# A nanobody against a DUF488 domain-containing protein

The starting design was a 117-residue nanobody (VHH) modelled against a mostly helical face of a DUF488 domain-containing protein. Every structure and binding outcome described here was computed, not measured.

Target sequence: MSDLALYTMGVYGSTEASFFKKLGQNNIDTFCDIRQRRGVRGSKYRYVNSLYLQEKLKTMGIAYHYVKALAPTNEIRSMQHADDFAKGVVKKDRTTLGTAFIHAYQSLILQPFDCEALLADLKAAHAQNVVFFCIEEWPEACHRSLVATELQQKFHLKLKHL

Starting nanobody: EVQLVESGGGLVQPGGSLRLSCAASGGTFSSRLMGWFRQAPGKEREFVAAIALSSGRTAYADSVKGRFTISADNSKNTAYLQMNSLKPEDTAVYYCAKFDDGGRADWGQGTLVTVSS

Predicted structure:
């Protein structure tokens, strides 16, 4: 059993100060970015744009990893966009993922993903408090919850949604 | 412009089988995900199955796992849904959909499947 602790984190609903304070308060040492696109439009959440985010994390002593293999494909995202449109919601306001996205992501992305290799790499880097990041406010509205639950169950790790 | 035409629907007794086809024509077909959705009267449209055409990997709703099989013939631009061990709760209009890498979803007109004694 690994001694790693898992966390998830979004950005919507935060400020720059609250976002980075939360990482420090939980002693996060490793930040796994699982977004397909590592930038946001507009100025409100630009602190998670990839270049700025990486530099800030470096000054905090937090290792940054881009795990693109855990990002949904454009086709899988198109399933969620169609569901959002049918419900009249925008991505920022989404509280849950649709079932099409969940099943497609689990079967097409998570099942073929080598979770054991990821865990081995994290252990080799001496990671102890690992956060999985995507944009949405609610963990249930983002694939980060699917990733974290898979890892928690497979490796019997503690999980906290920040 | 992509057109999707479903076929193979009909009336079948509980425990029976049907095979649905979805032929895609027009447009470009690279990097595609095709799927089946269904909608029973008075209910929301729900996911049934999907196939990633490049890898052949499949996804299924829990309610159909083990009974339904999605497949594709890339040379014919056609996806299939083999439906076995059909139940009355499988009664619905079945829609084929195609999801491309540009964020677009294309939908067929639907084919009715009725499972009744």
């Amino acid at each position: 059993m690994s001694d790693l602790a898992l966390y998830t984190m979004g950005v919507y609903g935060s400020t720059e100060a609250s976002f980075f304070k939360k990482l420090g308060q939980n002693n996060i040492d490793t930040f796994c970015d699982i977004r397909q696109r590592r930038g946001v439009r507009g100025s409100k959440y630009r602190y998670v744009n990839s270049l700025y985010l990486q530099e800030k994390l470096k000054t905090m002593g937090i290792a940054y990893h881009y795990v693109k293999a855990l990002a949904p494909t454009n086709e899988i995202r198109s399933m969620q966009h169609a569901d959002d449109f049918a419900k009249g919601v925008v991505k920022k306001d989404r509280t849950t993922l649709g079932t099409a996205f969940i099943h497609a992501y689990q079967s097409l992305i998570l099942q073929p993903f080598d979770c054991e290799a990821l865990l081995a790499d994290l252990k080799a880097a001496h990671a102890q408090n690992v956060v999985f990041f995507c944009i949405e406010e609610w963990p249930e509205a983002c694939h980060r919850s699917l990733v974290a639950t898979e890892l928690q169950q497979k490796f019997h790790l503690k999980l906290k949604h920040l | 412009e992509v057109q999707l035409v479903e076929s193979g629907g009909g009336l079948v007794q509980p425990g029976g089988s049907l095979r649905l086809s979805c032929a895609a024509s027009g447009g470009t077909f690279s990097s595609r995900l095709m799927g089946w959705f269904r909608q029973a009267p008075g209910k929301e449209r729900e996911f049934v199955a999907a196939i990633a055409l490049s890898s052949g990997r499949t996804a299924y709703a829990d309610s159909v796992k083990g009974r339904f099989t999605i497949s594709a013939d890339n040379s014919k631009n056609t996806a299939y849904l083999q439906m076995n061990s059909l139940k009355p709760e499988d009664t619905a209009v079945y829609y084929c959909a195609k999801f491309d890498d540009g964020g677009r979803a294309d939908w067929g007109q639907g084919t009715l499947v009725t499972v009744s004694s």

Numbering runs sequentially along each chain, without an antibody scheme. The nanobody's Leu33 (CDR1) lay against target Glu75, Ile76 and Met79, and its Phe99 (CDR3) against Glu75, Ser78 and Met79. Further along CDR3, Asp100 and Asp101 made backbone hydrogen bonds with target Ser78 and Asn74, respectively.

In the framework, Phe37 and Phe47 covered target Ala100, Phe47 also reached Met79 and His103, and Tyr60 made a backbone hydrogen bond with that histidine. In CDR2, Ala52 met target Leu108 and Arg57 met target Pro112.

All mutations were in the nanobody. Each variant was built on and compared with the template, meaning the leading design at that point.

## The surface around target Met79

With S31I, F99N and G103N, the complex was predicted to be far less stable. The variant could not be placed reliably on the target. Nanobody Ser31 and Gly103 had only grazed target Glu75 and Ser78, whereas Phe99 had rested against both and against Met79. Trading its ring for a small polar amide was a likely cause, though the mutations were not separated.

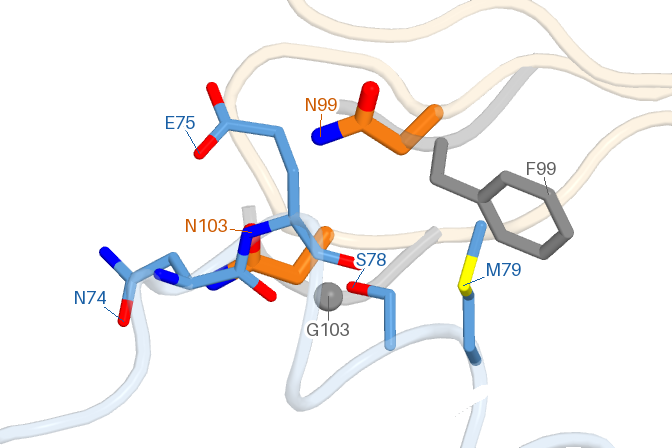
F99N and G103N, overlaid on the template's pose near target Glu75, Ser78 and Met79, with old side chains gray, new ones orange and target residues blue. In every panel, a dashed line is a polar contact in that particular model; a bond that most other predictions lack is treated as absent in the text.

For predicted binding, L33K with A105F was strongly detrimental, and no dependable pose emerged. Lysine might have paired with target Glu75, but it also brought a charge to where leucine had covered nonpolar Ile76 and Met79. A105F added bulk at a position that had only brushed target Ala82.

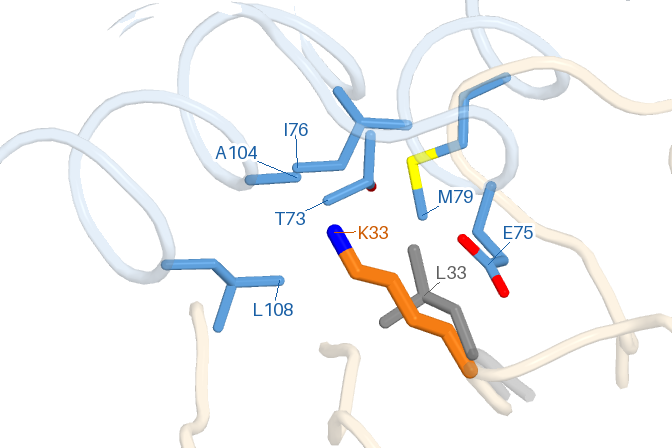
L33K, overlaid on the template's pose beside target Glu75, Ile76 and Met79.

## CDR3 beside target Asn74 and Glu75

The interface after T58R and D101S was predicted to be more stable. Nanobody Asp101 had held a negative charge close to target Glu75. Serine removed that charge and kept the backbone hydrogen bond with Asn74, so relief of repulsion was a plausible explanation. Arg58, like the threonine before it, only skimmed target Ser107 and Leu108, but a contribution could not be excluded.

Both mutations entered the template. In its model, the backbone hydrogen bond with target Ser78 came from nanobody Gly103 rather than Asp100.

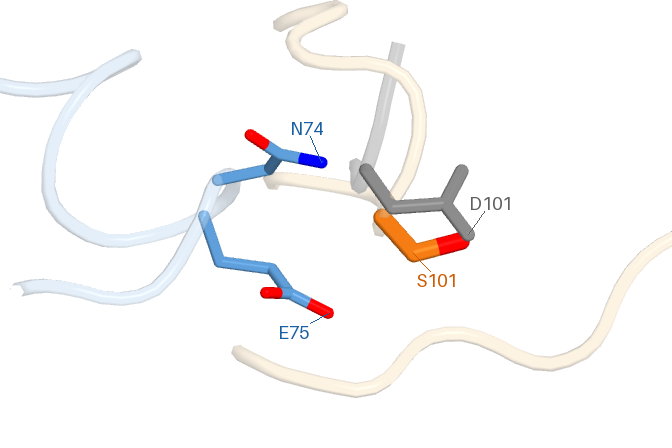
D101S beside target Asn74 and Glu75.

When the nanobody acquired R32K and F99L, the predicted complex was much less stable, with no well-defined pose. Both changes looked conservative. However, Arg32 had formed a salt bridge with target Glu75 that lysine might not reproduce, and leucine lacked the flat face that Phe99 had presented to Ser78 and Met79.

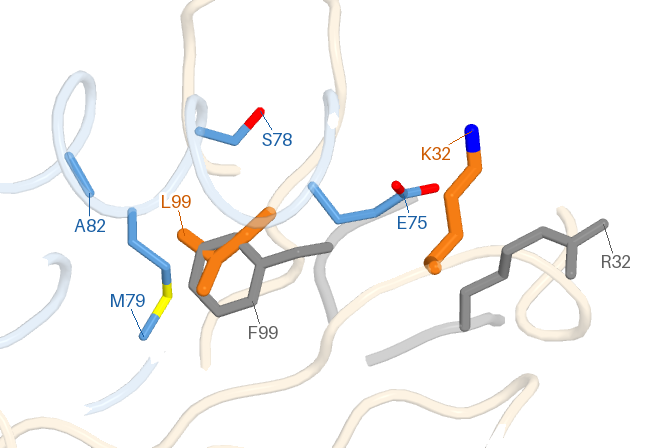
R32K and F99L near target Glu75, Ser78 and Met79.

R57N, F99W and S101Y together were highly detrimental to predicted binding. The model gave no trustworthy arrangement, so the new contacts were unknown. Larger rings at nanobody positions 99 and 101 may have crowded the target helix from Asn74 to Met79, while the shorter Asn57 may have fallen short of target Pro112.

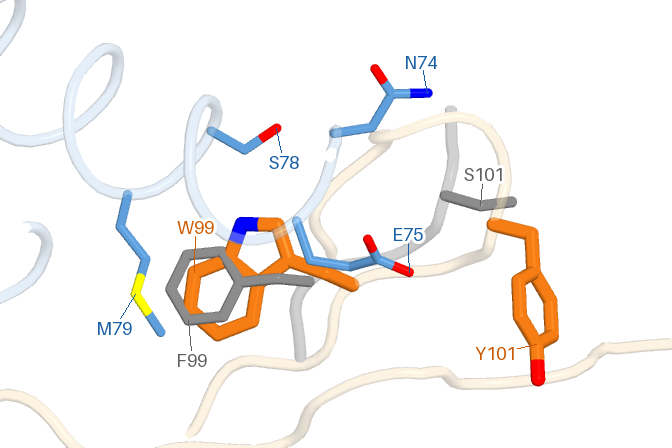
F99W and S101Y near target Asn74, Glu75, Ser78 and Met79.

After A50I, F99W and D100Y, the modelled interface was far less stable and its pose uncertain. All three enlarged side chains near the same target helix, where nanobody Ala50 had lightly touched Met79 and Asp100 had skirted Asn74, Glu75 and Ser78. The recurrence of F99W suggested that tryptophan fitted poorly, without proving it.

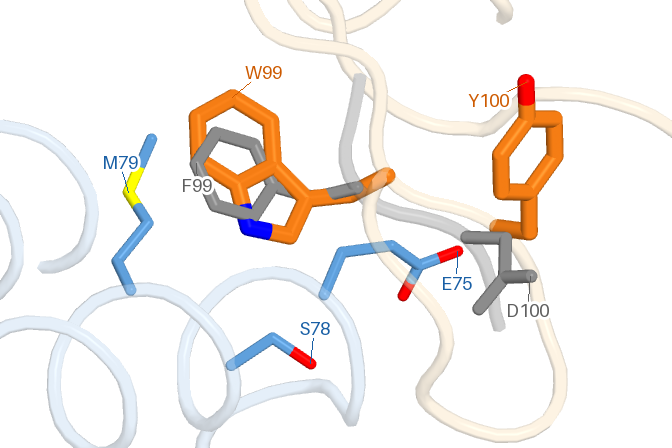
F99W and D100Y, overlaid on the template's pose near target Glu75, Ser78 and Met79.

With R57S and S101R, the complex was predicted to be much less stable. Arg101 lay against target Asn74 and Glu75 and formed a salt bridge with the latter, in place of serine's backbone hydrogen bond with Asn74. Meanwhile, Ser57 lost target Pro112 and only grazed Leu108, and nanobody Ala52 lost its hold on Leu108. The new charge pair apparently could not offset these losses.

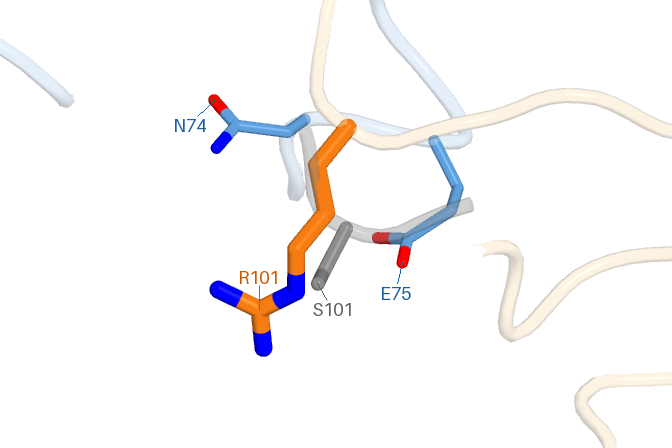
S101R beside target Asn74 and Glu75.

## CDR1 position 33 and the neighbouring loops

For computed binding, the combination of L33P, D100E and G103L was severely detrimental, leaving no credible pose. Proline shortened the side chain that had met target Glu75 and Met79, and could have distorted CDR1. Glu100 extended a negative charge near target Glu75, and Leu103 replaced the glycine bonded to Ser78. Their separate effects were unresolved.

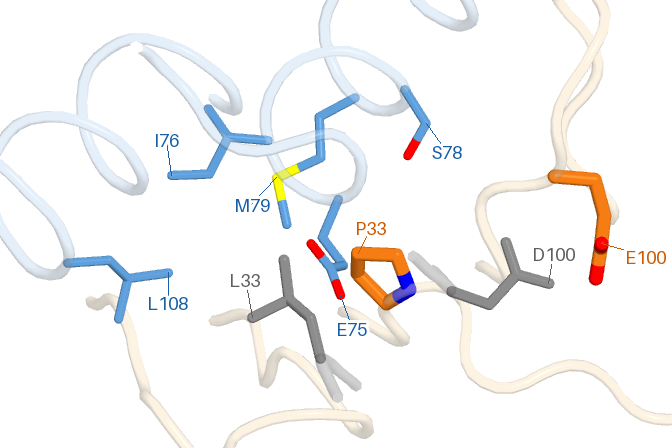
L33P and D100E near target Glu75, Ile76, Ser78 and Met79.

The interface after L33K and R57N was expected to be far less stable, and the nanobody could not be positioned with confidence. Leu33 had covered target Met79, and Arg57 had reached Pro112. Both replacements plausibly offered these nonpolar residues poorer cover, although each had appeared only alongside other changes.

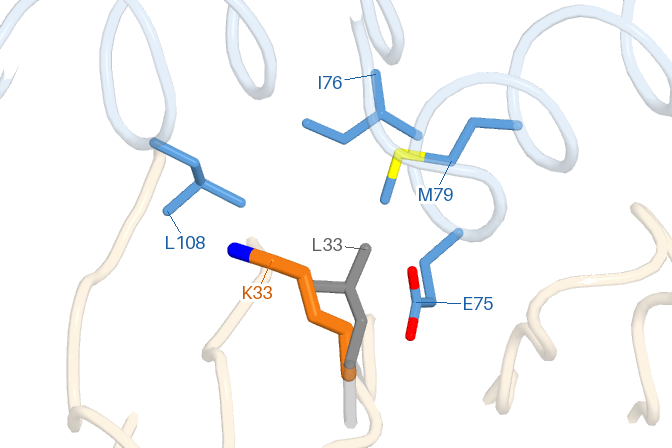
L33K, overlaid on the template's pose near target Glu75, Ile76, Met79 and Leu108.

Once the nanobody carried L33W, A52F and F99W, the predicted complex was much less stable. No reliable pose was found. The originals were already in contact with the target, Leu33 and Phe99 at Glu75 and Met79 and Ala52 at Leu108, so larger rings may simply have lacked room.

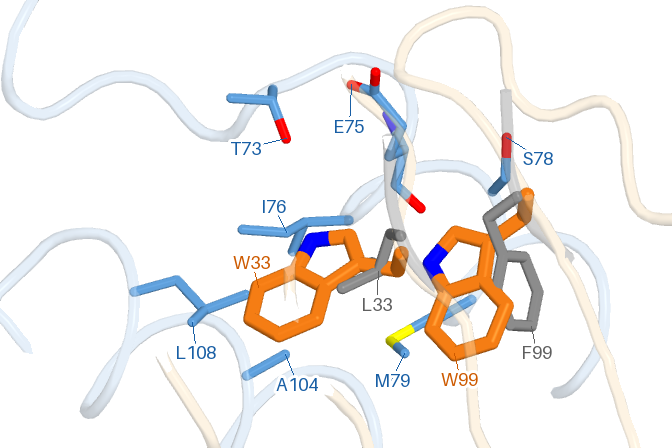
L33W and F99W, overlaid on the template's pose near target Glu75, Ile76, Ser78 and Met79.

## CDR3 along target Ser78 and His81

G103Y with R104T was strongly detrimental to predicted binding. Tyr103 kept the backbone hydrogen bond with target Ser78, and also leaned on and hydrogen-bonded to Arg77. Thr104, like the arginine it replaced, hardly met Ser78. However, the pose shifted and nanobody Ser101 lost its backbone bond with target Asn74, suggesting that the new contacts came at the expense of the overall fit.

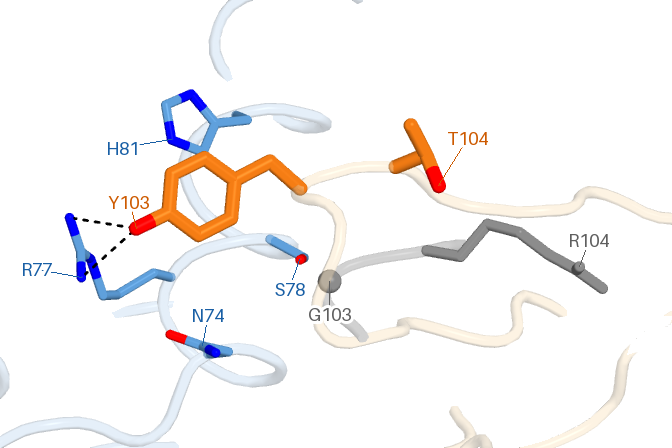
G103Y and R104T near target Asn74, Arg77, Ser78 and His81.

The interface after D100F and G103L was predicted to be more stable. Phe100 made a backbone hydrogen bond with target Ser78, which Asp100 had only brushed in the template. Leu103 retained its own backbone bond there and added contact with target His81, while nanobody Ser101 went from hydrogen-bonding with Asn74 to resting against it. Removing another negative charge near target Glu75 may also have helped. Both mutations were carried forward.

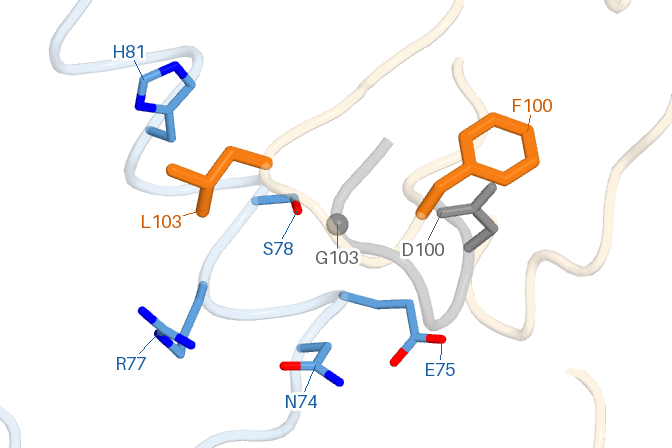
D100F and G103L near target Asn74, Glu75, Ser78 and His81.

## CDR2 at target Leu108 and Pro112

With R57S and A59G, the complex was computed to be far less stable and had no convincing pose. Serine again removed the long side chain that had reached target Pro112. Nanobody Ala59 had made only glancing contact with target His103, Ala104 and Ser107, but glycine could have loosened CDR2.

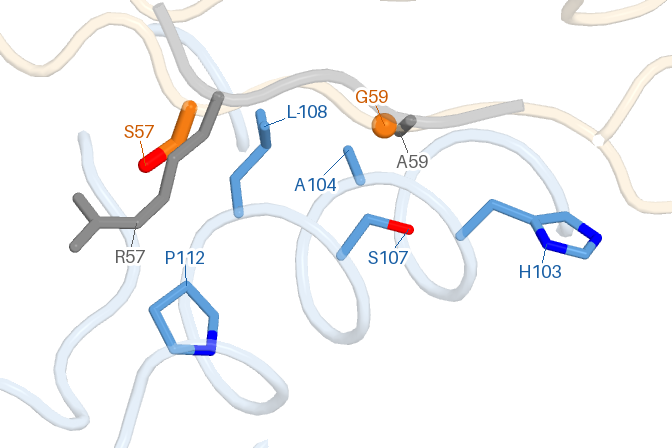
R57S and A59G near target His103, Ser107, Leu108 and Pro112.

For predicted binding, R57L, L103G and A105S together were beneficial. Leu57 kept the contact with target Pro112 and added Leu108, a natural match between nonpolar side chains. The restored Gly103 gave up leucine's side-chain contact but made backbone hydrogen bonds with both target Ser78 and His81. Ser105 lightly touched target Ala82, where alanine had made no consistent contact. The credit could not be divided, and all three joined the template.

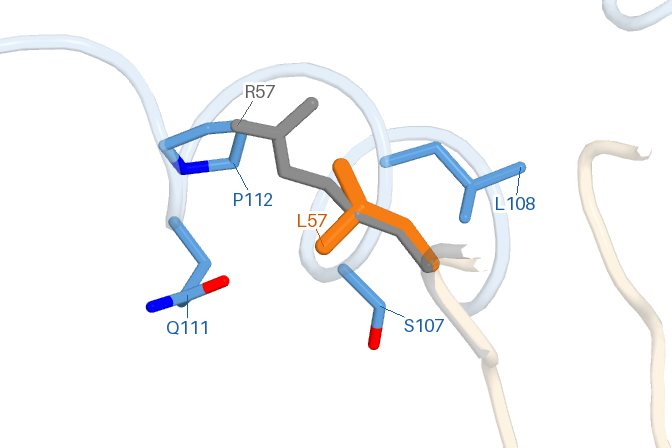
R57L near target Ser107, Leu108, Gln111 and Pro112.

## CDR3 positions 99 to 101

The interface after F100L and S101T was predicted to be about as stable as before. Leu100 kept the backbone hydrogen bond with target Ser78, and Thr101 sat against Asn74 as serine had. The aromatic ring at position 100 thus seemed dispensable, as would suit a backbone contact. The template stayed unchanged.

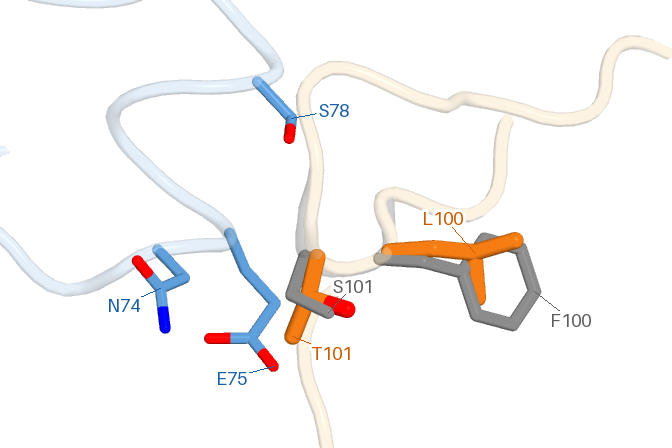
F100L and S101T near target Asn74, Glu75 and Ser78.

When the nanobody acquired F99S and F100L, the predicted complex was much less stable, with no dependable pose. Since F100L had been tolerated alongside S101T, suspicion fell mainly on F99S. Serine was probably too small and polar to replace the ring against target Glu75, Ser78 and Met79.

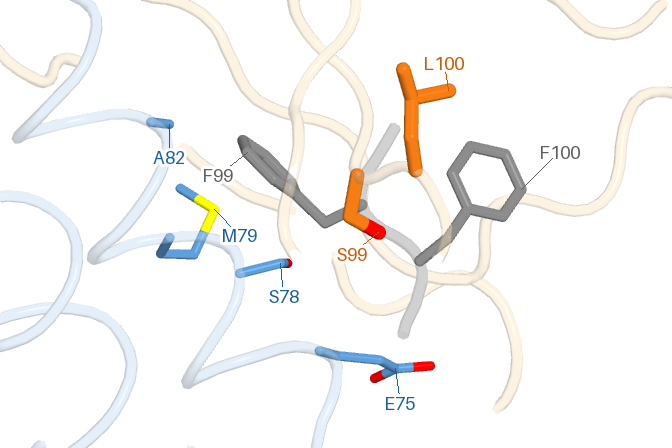
F99S and F100L near target Glu75, Ser78, Met79 and Ala82.

## What the target wants from a binder

The best design overall carried R57L, T58R, D100F, D101S and A105S. It was predicted to bind far better than the starting design, with a confidently modelled interface.

Final nanobody: EVQLVESGGGLVQPGGSLRLSCAASGGTFSSRLMGWFRQAPGKEREFVAAIALSSGLRAYADSVKGRFTISADNSKNTAYLQMNSLKPEDTAVYYCAKFFSGGRSDWGQGTLVTVSS

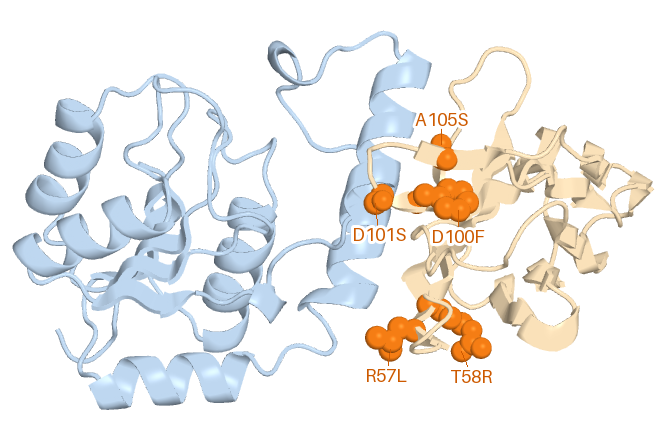
The whole final complex, with the target pale blue, the nanobody pale orange and side chains that differ from the start as orange spheres.

The predictions favored keeping nanobody Leu33 and Phe99 over target Glu75 and Met79. Every variant that altered either fared far worse, though always with other mutations present. Framework Phe37, Phe47 and Tyr60, which met the target around Ala100 and His103, were never varied.

In CDR2, the models favored a small Ala52 against target Leu108 and a side chain at position 57 able to cover Pro112, with leucine reaching both. In CDR3, they favored uncharged residues near target Asn74 and Glu75: phenylalanine or leucine at 100, and serine or threonine at 101. Glycine at nanobody position 103 allowed backbone bonds with target Ser78 and His81, although leucine also appeared in an improved variant.

The predictions argued against acidic side chains near target Glu75, short polar ones at nanobody position 57, and tryptophan at 33 or 99. A new salt bridge or hydrogen bond was not enough to raise predicted stability when existing contacts were lost with it.